The target is a protein from cassava (Manihot esculenta) with a bifunctional inhibitor/plant lipid transfer protein/seed storage helical domain.

Target sequence: MTGKKNSLWGFGLVVFIVMMSSASKTVHGFSCGEAVAALQPCLPFLKGNSRYLNVLCCVDIRAVSDKAATTEDRRNLCQCFKKAGTAAGVKPEKARQIPKKCLMKVPVPLDPTVDCTK
Starting binder sequence: SDEKVDEQLKYLIKKAQAIENKIKKIEEIVEIIFLFLLLEAAEEGEEEVMKVVEEYLKILLFLEQERKKKNQELYNIQQEFIKKEEEEEEHHHQ

Co-folded model of the target and the binder:
């Protein structure tokens, strides 16, 4: 009755906290902060601070693109990247190289100069 | 040819994705274990906590070694990715 109940209670709390954290993250799919954080491997190349693209940039762009399921999601994410990219000093010419270097379509452009209504 | 280089680059990207997924799963398991141990330490006596910590420490050390192996694999893939890009630039320069 004593210590064993406490052990089960503790494990249940940990599982509950992890589940609550996961559920919060899935509301509305994702936030702008989450999307920007996921693309951090891209940033040294996009700012011109690295000559070479981090391969995880390509991996993470695919993951973020898969989460932007609707046209509205993609437009909201486009505005997010435009604002964050301008603030971080993302170079448009570097951003335009990403689809070719990653050998994939990038449905939400990283170029901060794009028109997000298209 | 450009097609052969492109296929190799796509392979490297796929491999990096699979490795990153494994690392993320390891990190999730480690997080769960740490939270469980923290809650156990708050509820139990010192002797009972030490037994649980000792058992899970072995698991955590194994998971950390696996995470280090996977990170080394990612580093190797990154070096291959750079090397293929350098080879492409040299080919165009000639």
């Amino acid at each position: 009755m004593t210590g064993k109940k406490n052990s089960l209670w503790g494990f249940g709390l940990v599982v509950f906290i992890v589940m609550m954290s996961s559920a919060s993250k899935t509301v509305h799919g994702f936030s702008c902060g989450e999307a920007v954080a996921a693309l951090q491997p891209c940033l040294p190349f996009l700012k011109g601070n690295s000559r070479y693209l981090n391969v995880l940039c390509c991996v993470d762009i695919r993951a973020v693109s898969d989460k932007a399921a609707t046209t509205e999601d993609r437009r909201n994410l486009c505005q997010c990247f435009k604002k964050a990219g301008t603030a971080a000093g993302v170079k448009p010419e570097k951003a335009r190289q990403i689809p070719k270097k990653c050998l994939m379509k990038v449905p939400v452009p990283l170029d901060p100069t794009v028109d997000c209504t298209k | 040819s450009d097609e052969k280089v492109d296929e190799q680059l796509k392979y490297l990207i796929k491999k990096a994705q699979a490795i990153e997924n494994k690392i993320k799963k390891i990190e999730e398991i480690v997080e769960i274990i740490f939270l469980f141990l923290l809650l156990e330490a708050a509820e139990e006596g010192e002797e009972e906590v030490m037994k649980v910590v000792e058992e899970y420490l072995k698991i955590l050390l194994f998971l950390e070694q696996e995470r280090k192996k996977k990170n080394q694999e990612l580093y190797n893939i990154q070096q291959e990715f750079i090397k293929k890009e350098e080879e492409e630039e040299e080919h165009h320069h000639q």

The binder is a 94-residue minibinder that meets the target through two helices. The first lays Asp6, Leu9 and Lys10 against the target's Leu103, Ile13 against Cys58 and Cys102, Ala16 against Val55, and Gln17 against Val59. Farther along, its Ile32, Leu35, Phe36 and Leu39 line the target's nonpolar N-terminal helix, around Phe11, Val14 and Val18. The second helix uses Leu74, Gln78, Phe81, Ile82, Glu85, Glu86 and Glu89 to cover the target's stretch from Arg51 to Leu56, and Glu85 also reaches Lys101. Nothing has been assayed here; every structure and every effect on binding is a model's prediction. Each mutant is compared with the best design so far, the incumbent, which at first is the starting binder.

The first mutant combines p.Leu12Glu and p.Gln78Ala. Leu12, on the first helix, only grazes the target's Val55. Gln78, on the second, packs on Asn54 while its side chain hydrogen-bonds to the backbone of Leu53 and Val55. The complex formed by the target and the binder bearing both replacements is likely much looser than with the incumbent, which stays. The model finds no reliable placement for either new side chain. Alanine cannot make the hydrogen bonds of Gln78, which may be part of the cost, though the pair does not separate the two effects.

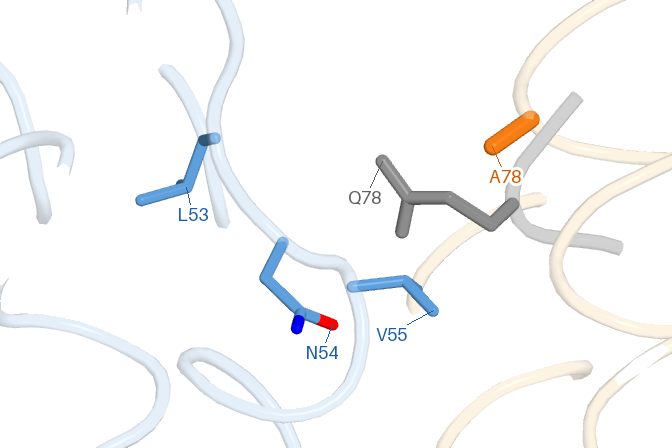
Close-up of p.Gln78Ala laid onto the earlier design's pose, with the old side chain gray, the new one orange, and the target's Leu53, Asn54 and Val55 blue. Only one of the repeated predictions is pictured each time, with dashes for its possible hydrogen bonds; the text goes by what most predictions agree on, which may be fewer bonds.

Next come p.Ile13Leu and p.Gln17Ile, both on the first helix. Ile13 sits against the target's Cys58 and Cys102, and Gln17 against Val59. p.Ile13Leu with p.Gln17Ile / the target: strongly unfavorable, by prediction. The incumbent is kept. Neither new residue has a confident position, and the contacts do not explain why two such modest changes should cost so much.

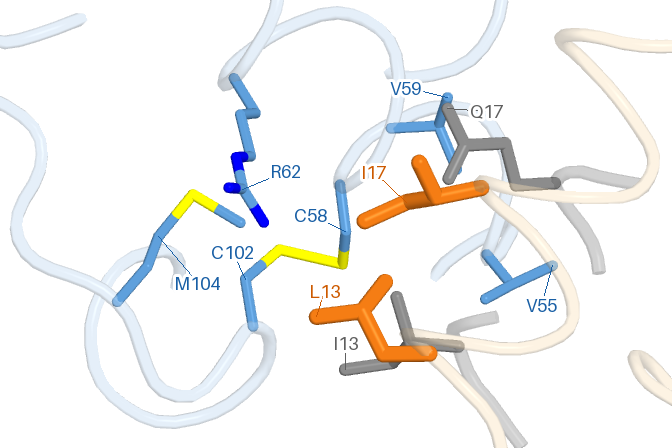
Close-up of p.Ile13Leu and p.Gln17Ile with the target's Val55, Cys58, Val59, Arg62, Cys102 and Met104.

The same face of the first helix is changed again, by p.Leu9Phe and p.Ile13Glu. Leu9 packs on the target's Leu103, and Ile13 on Cys58 and Cys102. Given these replacements, the model would expect binding that is essentially unaltered, so the incumbent remains. The binder adopts a different pose. Phe9 now reaches Leu53, Val55, Cys58 and Lys101, while Glu13 touches Cys58, Cys102 and Leu103 and forms a salt bridge with Arg62. That new charge pairing may offset the nonpolar contact given up at position 13.

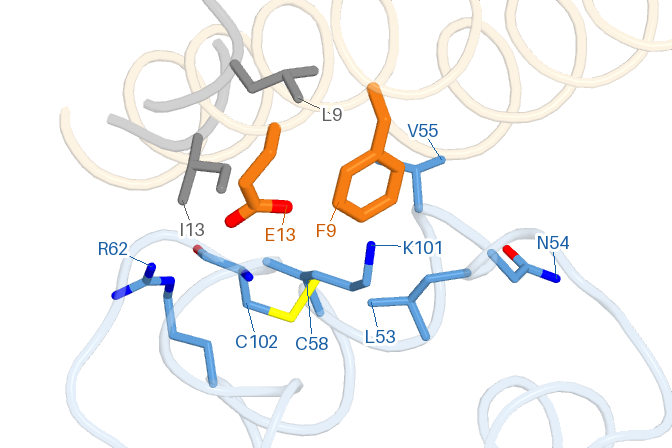
Close-up of p.Leu9Phe and p.Ile13Glu with the target's Leu53, Asn54, Val55, Cys58, Arg62, Lys101 and Cys102.

Another mutant carries p.Ala16Phe on the first helix and p.Phe81Pro on the second. Both original residues pack on the target's Val55, one small and one aromatic. The complex formed by the target and this binder is likely much looser than with the incumbent, which stands. No trustworthy pose emerges. Proline tends to disrupt a helix, so p.Phe81Pro may disturb the second helix as well as remove the aromatic ring; what p.Ala16Phe adds cannot be told apart.

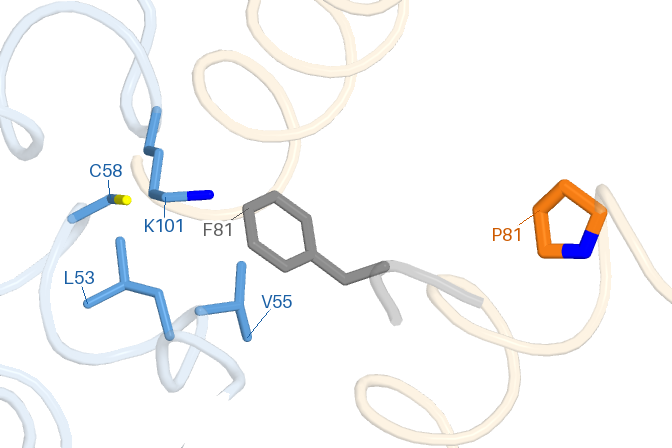
Close-up of p.Phe81Pro laid onto the earlier design's pose, with the target's Leu53, Val55, Cys58 and Lys101.

p.Leu35Arg and p.Phe81Leu are tried together. Leu35, on the first helix, packs on Val14 in the target's N-terminal helix; Phe81 packs on Val55. p.Leu35Arg with p.Phe81Leu / the target: strongly unfavorable in the model's estimate. The incumbent is unchanged, and neither new side chain is confidently placed. An arginine facing a stretch of nonpolar residues would leave its charge without a partner, a plausible contributor, although the loss of the ring at 81 may matter too.

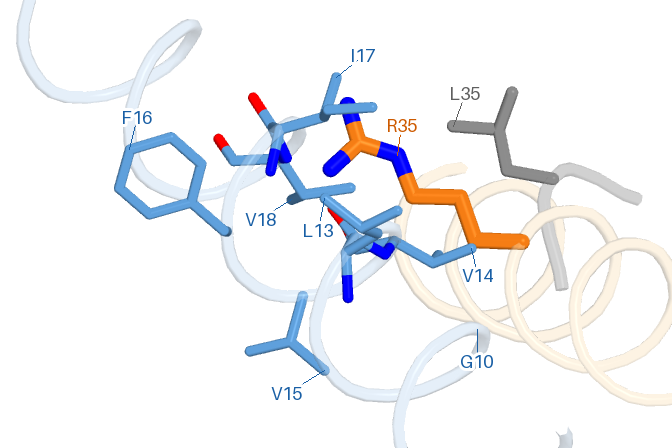
Close-up of p.Leu35Arg laid onto the earlier design's pose, with the target's Gly10, Leu13, Val14, Val15, Phe16, Ile17 and Val18.

The following mutant has p.Glu20Leu and p.Leu35Glu, both on the first helix. Glu20 packs on the target's Leu56 but lies close to Asp60, a residue of like charge. Leu35 packs on Val14. Given this pair, the model would expect binding that is diminished, and the incumbent is retained. The pose shifts. Leu20 has only light contact with Leu56, Val59 and Asp60, and Glu35 holds nothing steadily. Phe34 gains Val15 and the side chain of Glu85 gains a hydrogen bond to the backbone of Leu53, but Ile32 loses Val18 and Leu39 loses Gly10 and Val14. A charge at position 35 probably sits poorly beside this nonpolar helix.

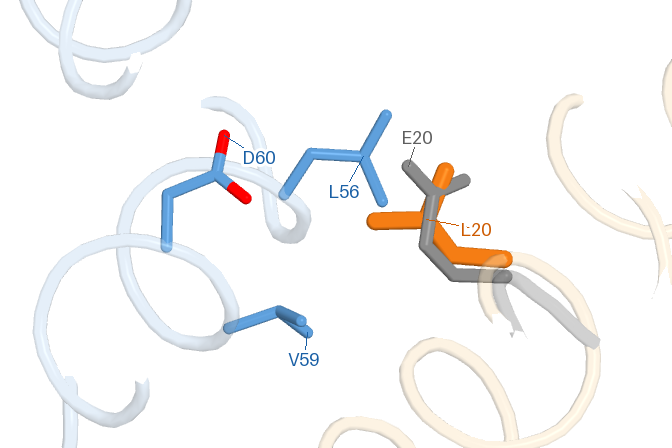
Close-up of p.Glu20Leu, the old binder laid onto the new pose, with the target's Leu56, Val59 and Asp60.

Now p.Leu9Met on the first helix is paired with p.Glu89Gln on the second. Leu9 packs on the target's Leu103, and Glu89 forms a salt bridge with Arg51. The complex formed by the target and the binder bearing both is likely no different from the one with the incumbent, which is kept. Met9 lightly meets Lys101 and Leu103, Gln89 brushes Lys101, and Leu39 loses Gly10. Methionine keeps position 9 nonpolar, which may be enough there; the missing salt bridge seems to cost little in this combination.

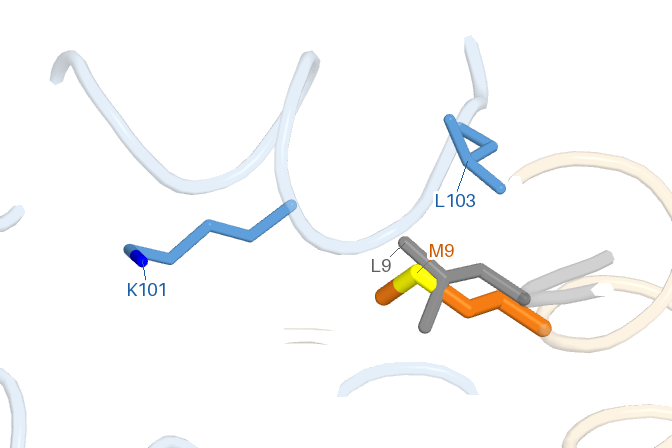
Close-up of p.Leu9Met with the target's Lys101 and Leu103.

p.Leu39Ala and p.Gln78Arg come next. Leu39, on the first helix, packs on the target's Gly10, Leu13 and Val14; Gln78 packs on Asn54 and hydrogen-bonds to the backbone of Leu53 and Val55. p.Leu39Ala with p.Gln78Arg / the target: strongly unfavorable, as predicted. The incumbent holds. Ala39 has no steady contact, and Arg78 packs on Asn54 and Val55 without the former hydrogen bonds. Glu85 gains packing on Leu53 and a hydrogen bond to its backbone, and Glu89 gains one to Tyr52. Against that, Glu20 loses Leu56, Glu43 loses Asn6, and Glu86 loses its hydrogen bond to Tyr52. Alanine is probably too small to replace leucine's nonpolar contact.

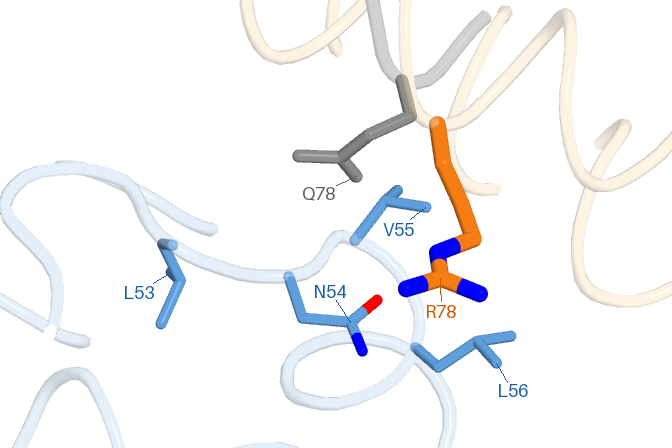
Close-up of p.Gln78Arg with the target's Leu53, Asn54, Val55 and Leu56.

Position 9 changes again in p.Leu9Glu, alongside p.Glu44Lys in the loop between the helices. Leu9 packs on the target's Leu103, and Glu44 on Gly3. Given these replacements, the model would expect binding that is greatly diminished, so the incumbent survives. Neither side chain has a dependable pose. A charged group in place of leucine is likely a poor match for Leu103, but the share owed to Lys44 is unknown.

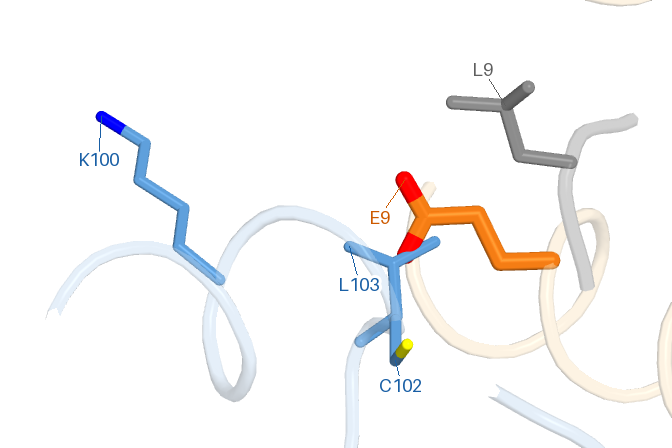
Close-up of p.Leu9Glu laid onto the earlier design's pose, with the target's Lys100, Cys102 and Leu103.

In the next mutant, p.Glu40Ser on the first helix accompanies p.Gln78Glu on the second. Glu40 packs on and hydrogen-bonds to the target's Ser7, while Gln78 has the Asn54 packing and backbone hydrogen bonds already described. The complex formed by the target and this binder is likely tighter than with the incumbent, so both replacements are carried forward in a new incumbent. Ser40 has no steady contact, and Glu78 packs on Val55 and Leu56. Glu85 gains packing on Leu53 and a side-chain hydrogen bond to its backbone, and Glu89 gains a hydrogen bond to Tyr52; Glu20, Leu39 and Glu43 lose Leu56, Gly10 and Asn6. The gains at 85 and 89 also appear with p.Leu39Ala and p.Gln78Arg, so they cannot alone explain the improvement.

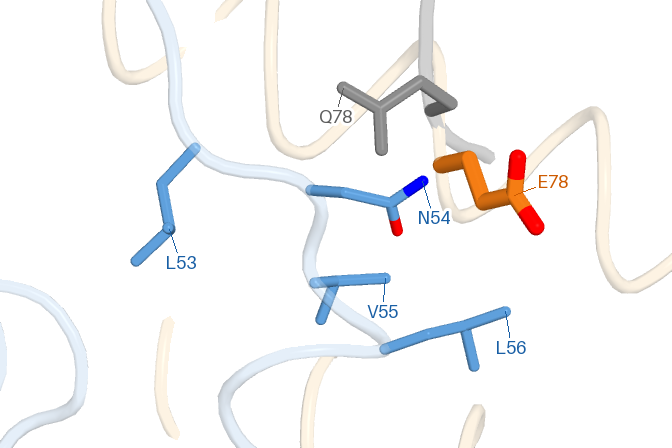
Close-up of p.Gln78Glu with the target's Leu53, Asn54, Val55 and Leu56.

On this new background, p.Leu9Met returns with p.Glu44Leu. Leu9 still packs on the target's Leu103, but Glu44 now has no steady contact. p.Leu9Met with p.Glu44Leu / the target: no effect, by prediction. The incumbent stays in place. Met9 again makes light contact with Lys101 and Leu103, and Leu44 just reaches Ser7. One nonpolar side chain for another at position 9 is a small chemical change, which fits the result.

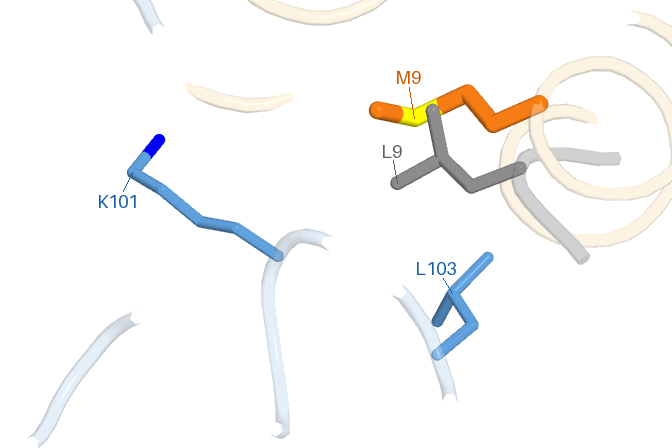
Close-up of p.Leu9Met with the target's Lys101 and Leu103.

The second helix then receives p.Glu46Asn and p.Glu78Val. Glu46 forms a salt bridge with the target's Lys5, and Glu78 packs on Val55 and Leu56. Given this pair, the model would expect binding that is much diminished, and the incumbent is not displaced. Neither residue can be placed with confidence. Asparagine has no charge with which to keep the Lys5 salt bridge, a possible factor, but p.Glu78Val is not tested separately.

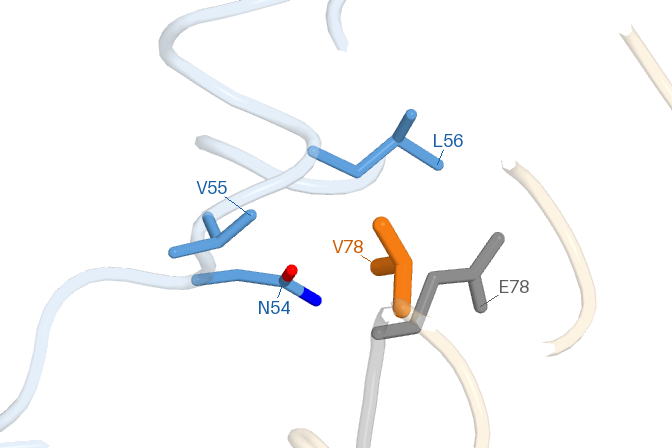
Close-up of p.Glu78Val with the target's Asn54, Val55 and Leu56.

p.Phe81Leu reappears, this time with p.Glu85His. Phe81 packs on the target's Val55. Glu85 packs on Tyr52 and Leu53, hydrogen-bonds to the backbone of Leu53 and forms a salt bridge with Lys101. The complex formed by the target and the binder bearing both is likely much looser than with the incumbent, which continues. The pose is again unreliable. Histidine lacks the negative charge that pairs with Lys101, which may hurt, and the loss of the aromatic ring at 81 may add to it.

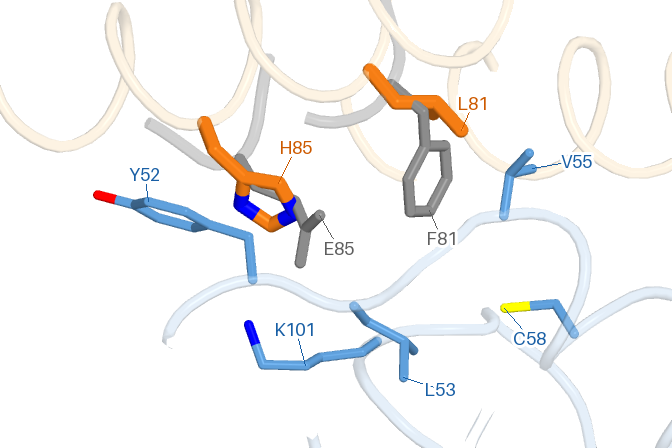
Close-up of p.Phe81Leu and p.Glu85His laid onto the earlier design's pose, with the target's Tyr52, Leu53, Val55, Cys58 and Lys101.

Another mutant joins p.Gln17Arg on the first helix to p.Leu74Ile on the second. Gln17 packs on the target's Val59, and Leu74 on Leu56. p.Gln17Arg with p.Leu74Ile / the target: strongly unfavorable, the model suggests. The incumbent persists, with no confident contacts to report for either newcomer. The contacts leave the cause open: uncharged p.Gln17Ile also belongs to a much weaker predicted pair, so charge at 17 is not a sufficient account.

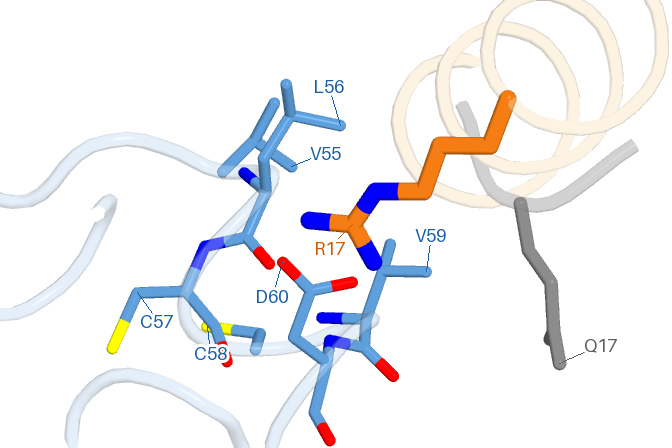
Close-up of p.Gln17Arg laid onto the earlier design's pose, with the target's Val55, Leu56, Cys57, Cys58, Val59 and Asp60.

p.Leu12Val and p.Ile82Phe follow. Leu12 grazes the target's Val55, and Ile82, on the second helix, packs on Tyr52. Given these replacements, the model would expect binding that is about unaltered, and the incumbent is kept. Although the pose differs, Val12 packs on Val55 and Phe82 on Tyr52. Both positions stay nonpolar, which probably explains the tolerance.

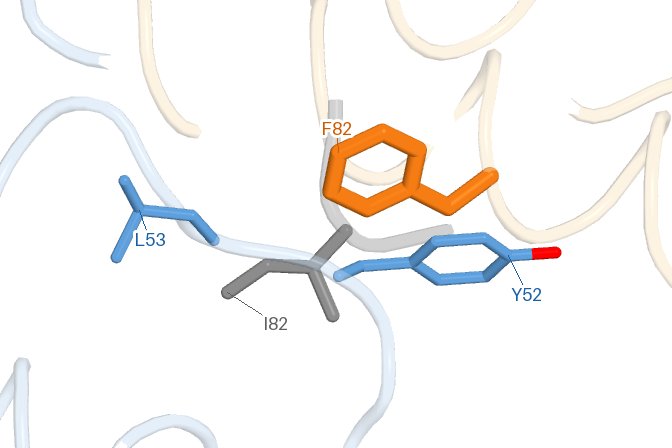
Close-up of p.Ile82Phe, the old binder laid onto the new pose, with the target's Tyr52 and Leu53.

Two acids on the second helix are then made neutral, by p.Glu78Asn and p.Glu85Gln. Glu78 packs on the target's Val55 and Leu56; Glu85 packs on Tyr52 and Leu53, hydrogen-bonds to the backbone of Leu53 and pairs with Lys101. The complex formed by the target and this binder is likely tighter than with the incumbent, and both replacements enter the new one. Asn78 packs on Asn54 and Val55, and its side chain hydrogen-bonds to the backbone of Val55. Gln85 keeps everything except the salt bridge. In the shifted pose, Phe81 gains Leu53 and Asn54, while Ile13 loses Val55. Neutral amides can still hydrogen-bond to the backbone, and this may outweigh the lost charge pairing.

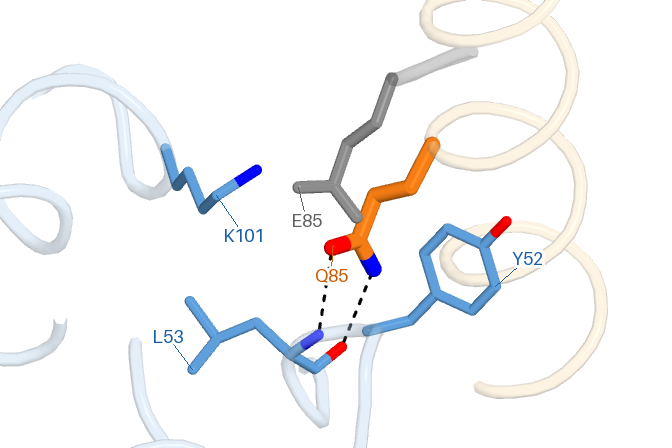
Close-up of p.Glu85Gln with the target's Tyr52, Leu53 and Lys101.

p.Ile33Ala on the first helix and p.Lys51Glu on the second alter residues with no steady target contact. p.Ile33Ala with p.Lys51Glu / the target: no effect expected. The incumbent is retained. The pose shifts, but neither new residue gains a steady contact, consistent with positions that lie off the interface.

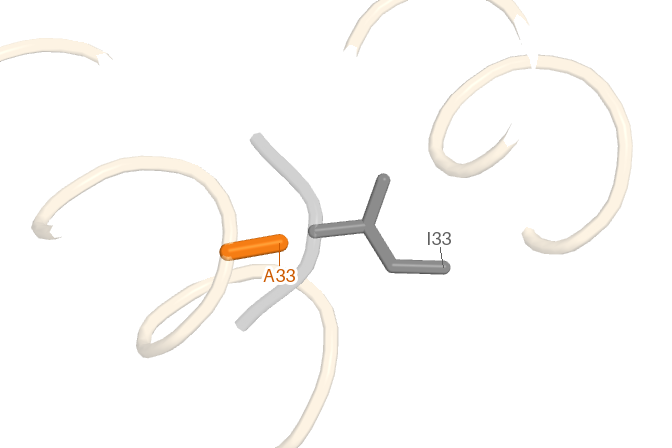
Close-up of p.Ile33Ala, with no target residue close enough to be drawn.

p.Lys51Glu is also combined with p.Ser40Glu, which restores the starting residue at 40. Neither Ser40 nor Lys51 steadily touches the target. Given this pair, the model would expect binding that is much the same, and the incumbent is left as it is. The pose shifts, yet Glu40 and Glu51 both remain without steady contacts. Their distance from the target is the likely reason.

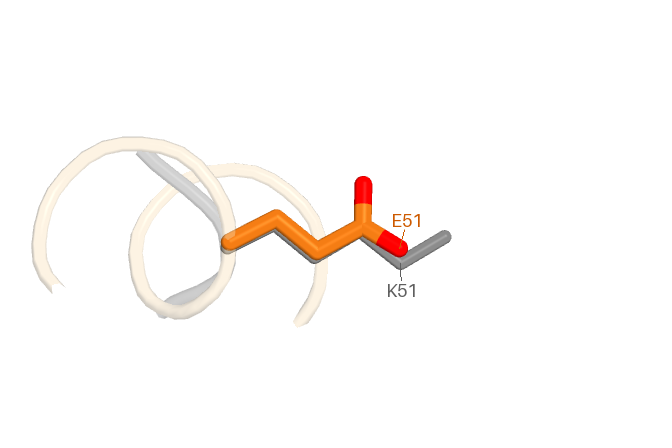
Close-up of p.Lys51Glu, the old binder laid onto the new pose, with no target residue close enough to be drawn.

The best design is therefore the starting binder with p.Glu40Ser, p.Gln78Asn and p.Glu85Gln, and it is predicted to bind better than the start.

Final binder sequence: SDEKVDEQLKYLIKKAQAIENKIKKIEEIVEIIFLFLLLSAAEEGEEEVMKVVEEYLKILLFLEQERKKKNQELYNINQEFIKKQEEEEEHHHQ

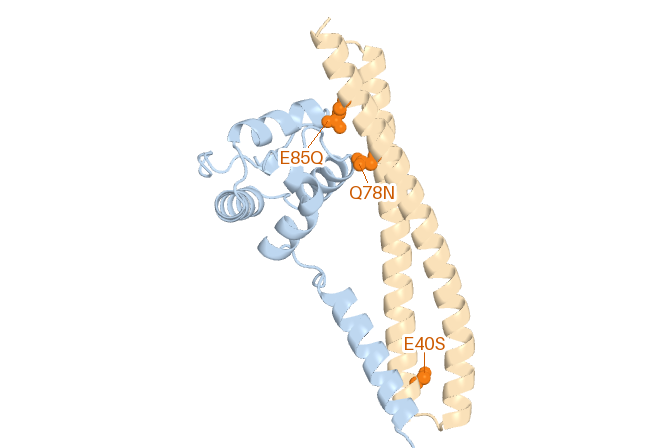
The whole final complex, with the target pale blue, the binder pale orange, and the side chains that differ from the start shown as orange spheres.

For this target, the predictions favor a binder whose second helix covers the stretch from Arg51 to Leu56 with both polar and nonpolar groups. Position 78 does best with asparagine, which reaches the backbone of Val55; alanine, arginine and valine there all belong to much weaker predicted pairs. Position 85 suits glutamine, which holds the backbone of Leu53. Phenylalanine is the safe choice at 81, since leucine (twice) and proline (once) occur only in much weaker pairs. Position 82 should stay nonpolar, as isoleucine or phenylalanine, against Tyr52. Glu89 reaches Arg51 and Tyr52 in the final design, though glutamine is tolerated there in one earlier pair.

On the first helix, position 9 wants a nonpolar side chain near Leu103: leucine, methionine and phenylalanine all appear in designs that hold their rank, whereas glutamate does not. Position 12 accepts valine beside Val55. Ile13, Ala16 and Gln17 are best left alone, with the caveat that glutamate at 13 is tolerated together with Phe9, where it pairs with Arg62. Leucine is the prudent choice at 35 and 39, near the target's nonpolar N-terminal helix. Positions 33, 40 and 51 appear to have more freedom.

What to avoid, then, is an unpaired charge against a nonpolar patch, a proline within a helix, and the loss of the ring at 81. Every mutant carries two replacements, so these remain leanings about single positions, not isolated effects.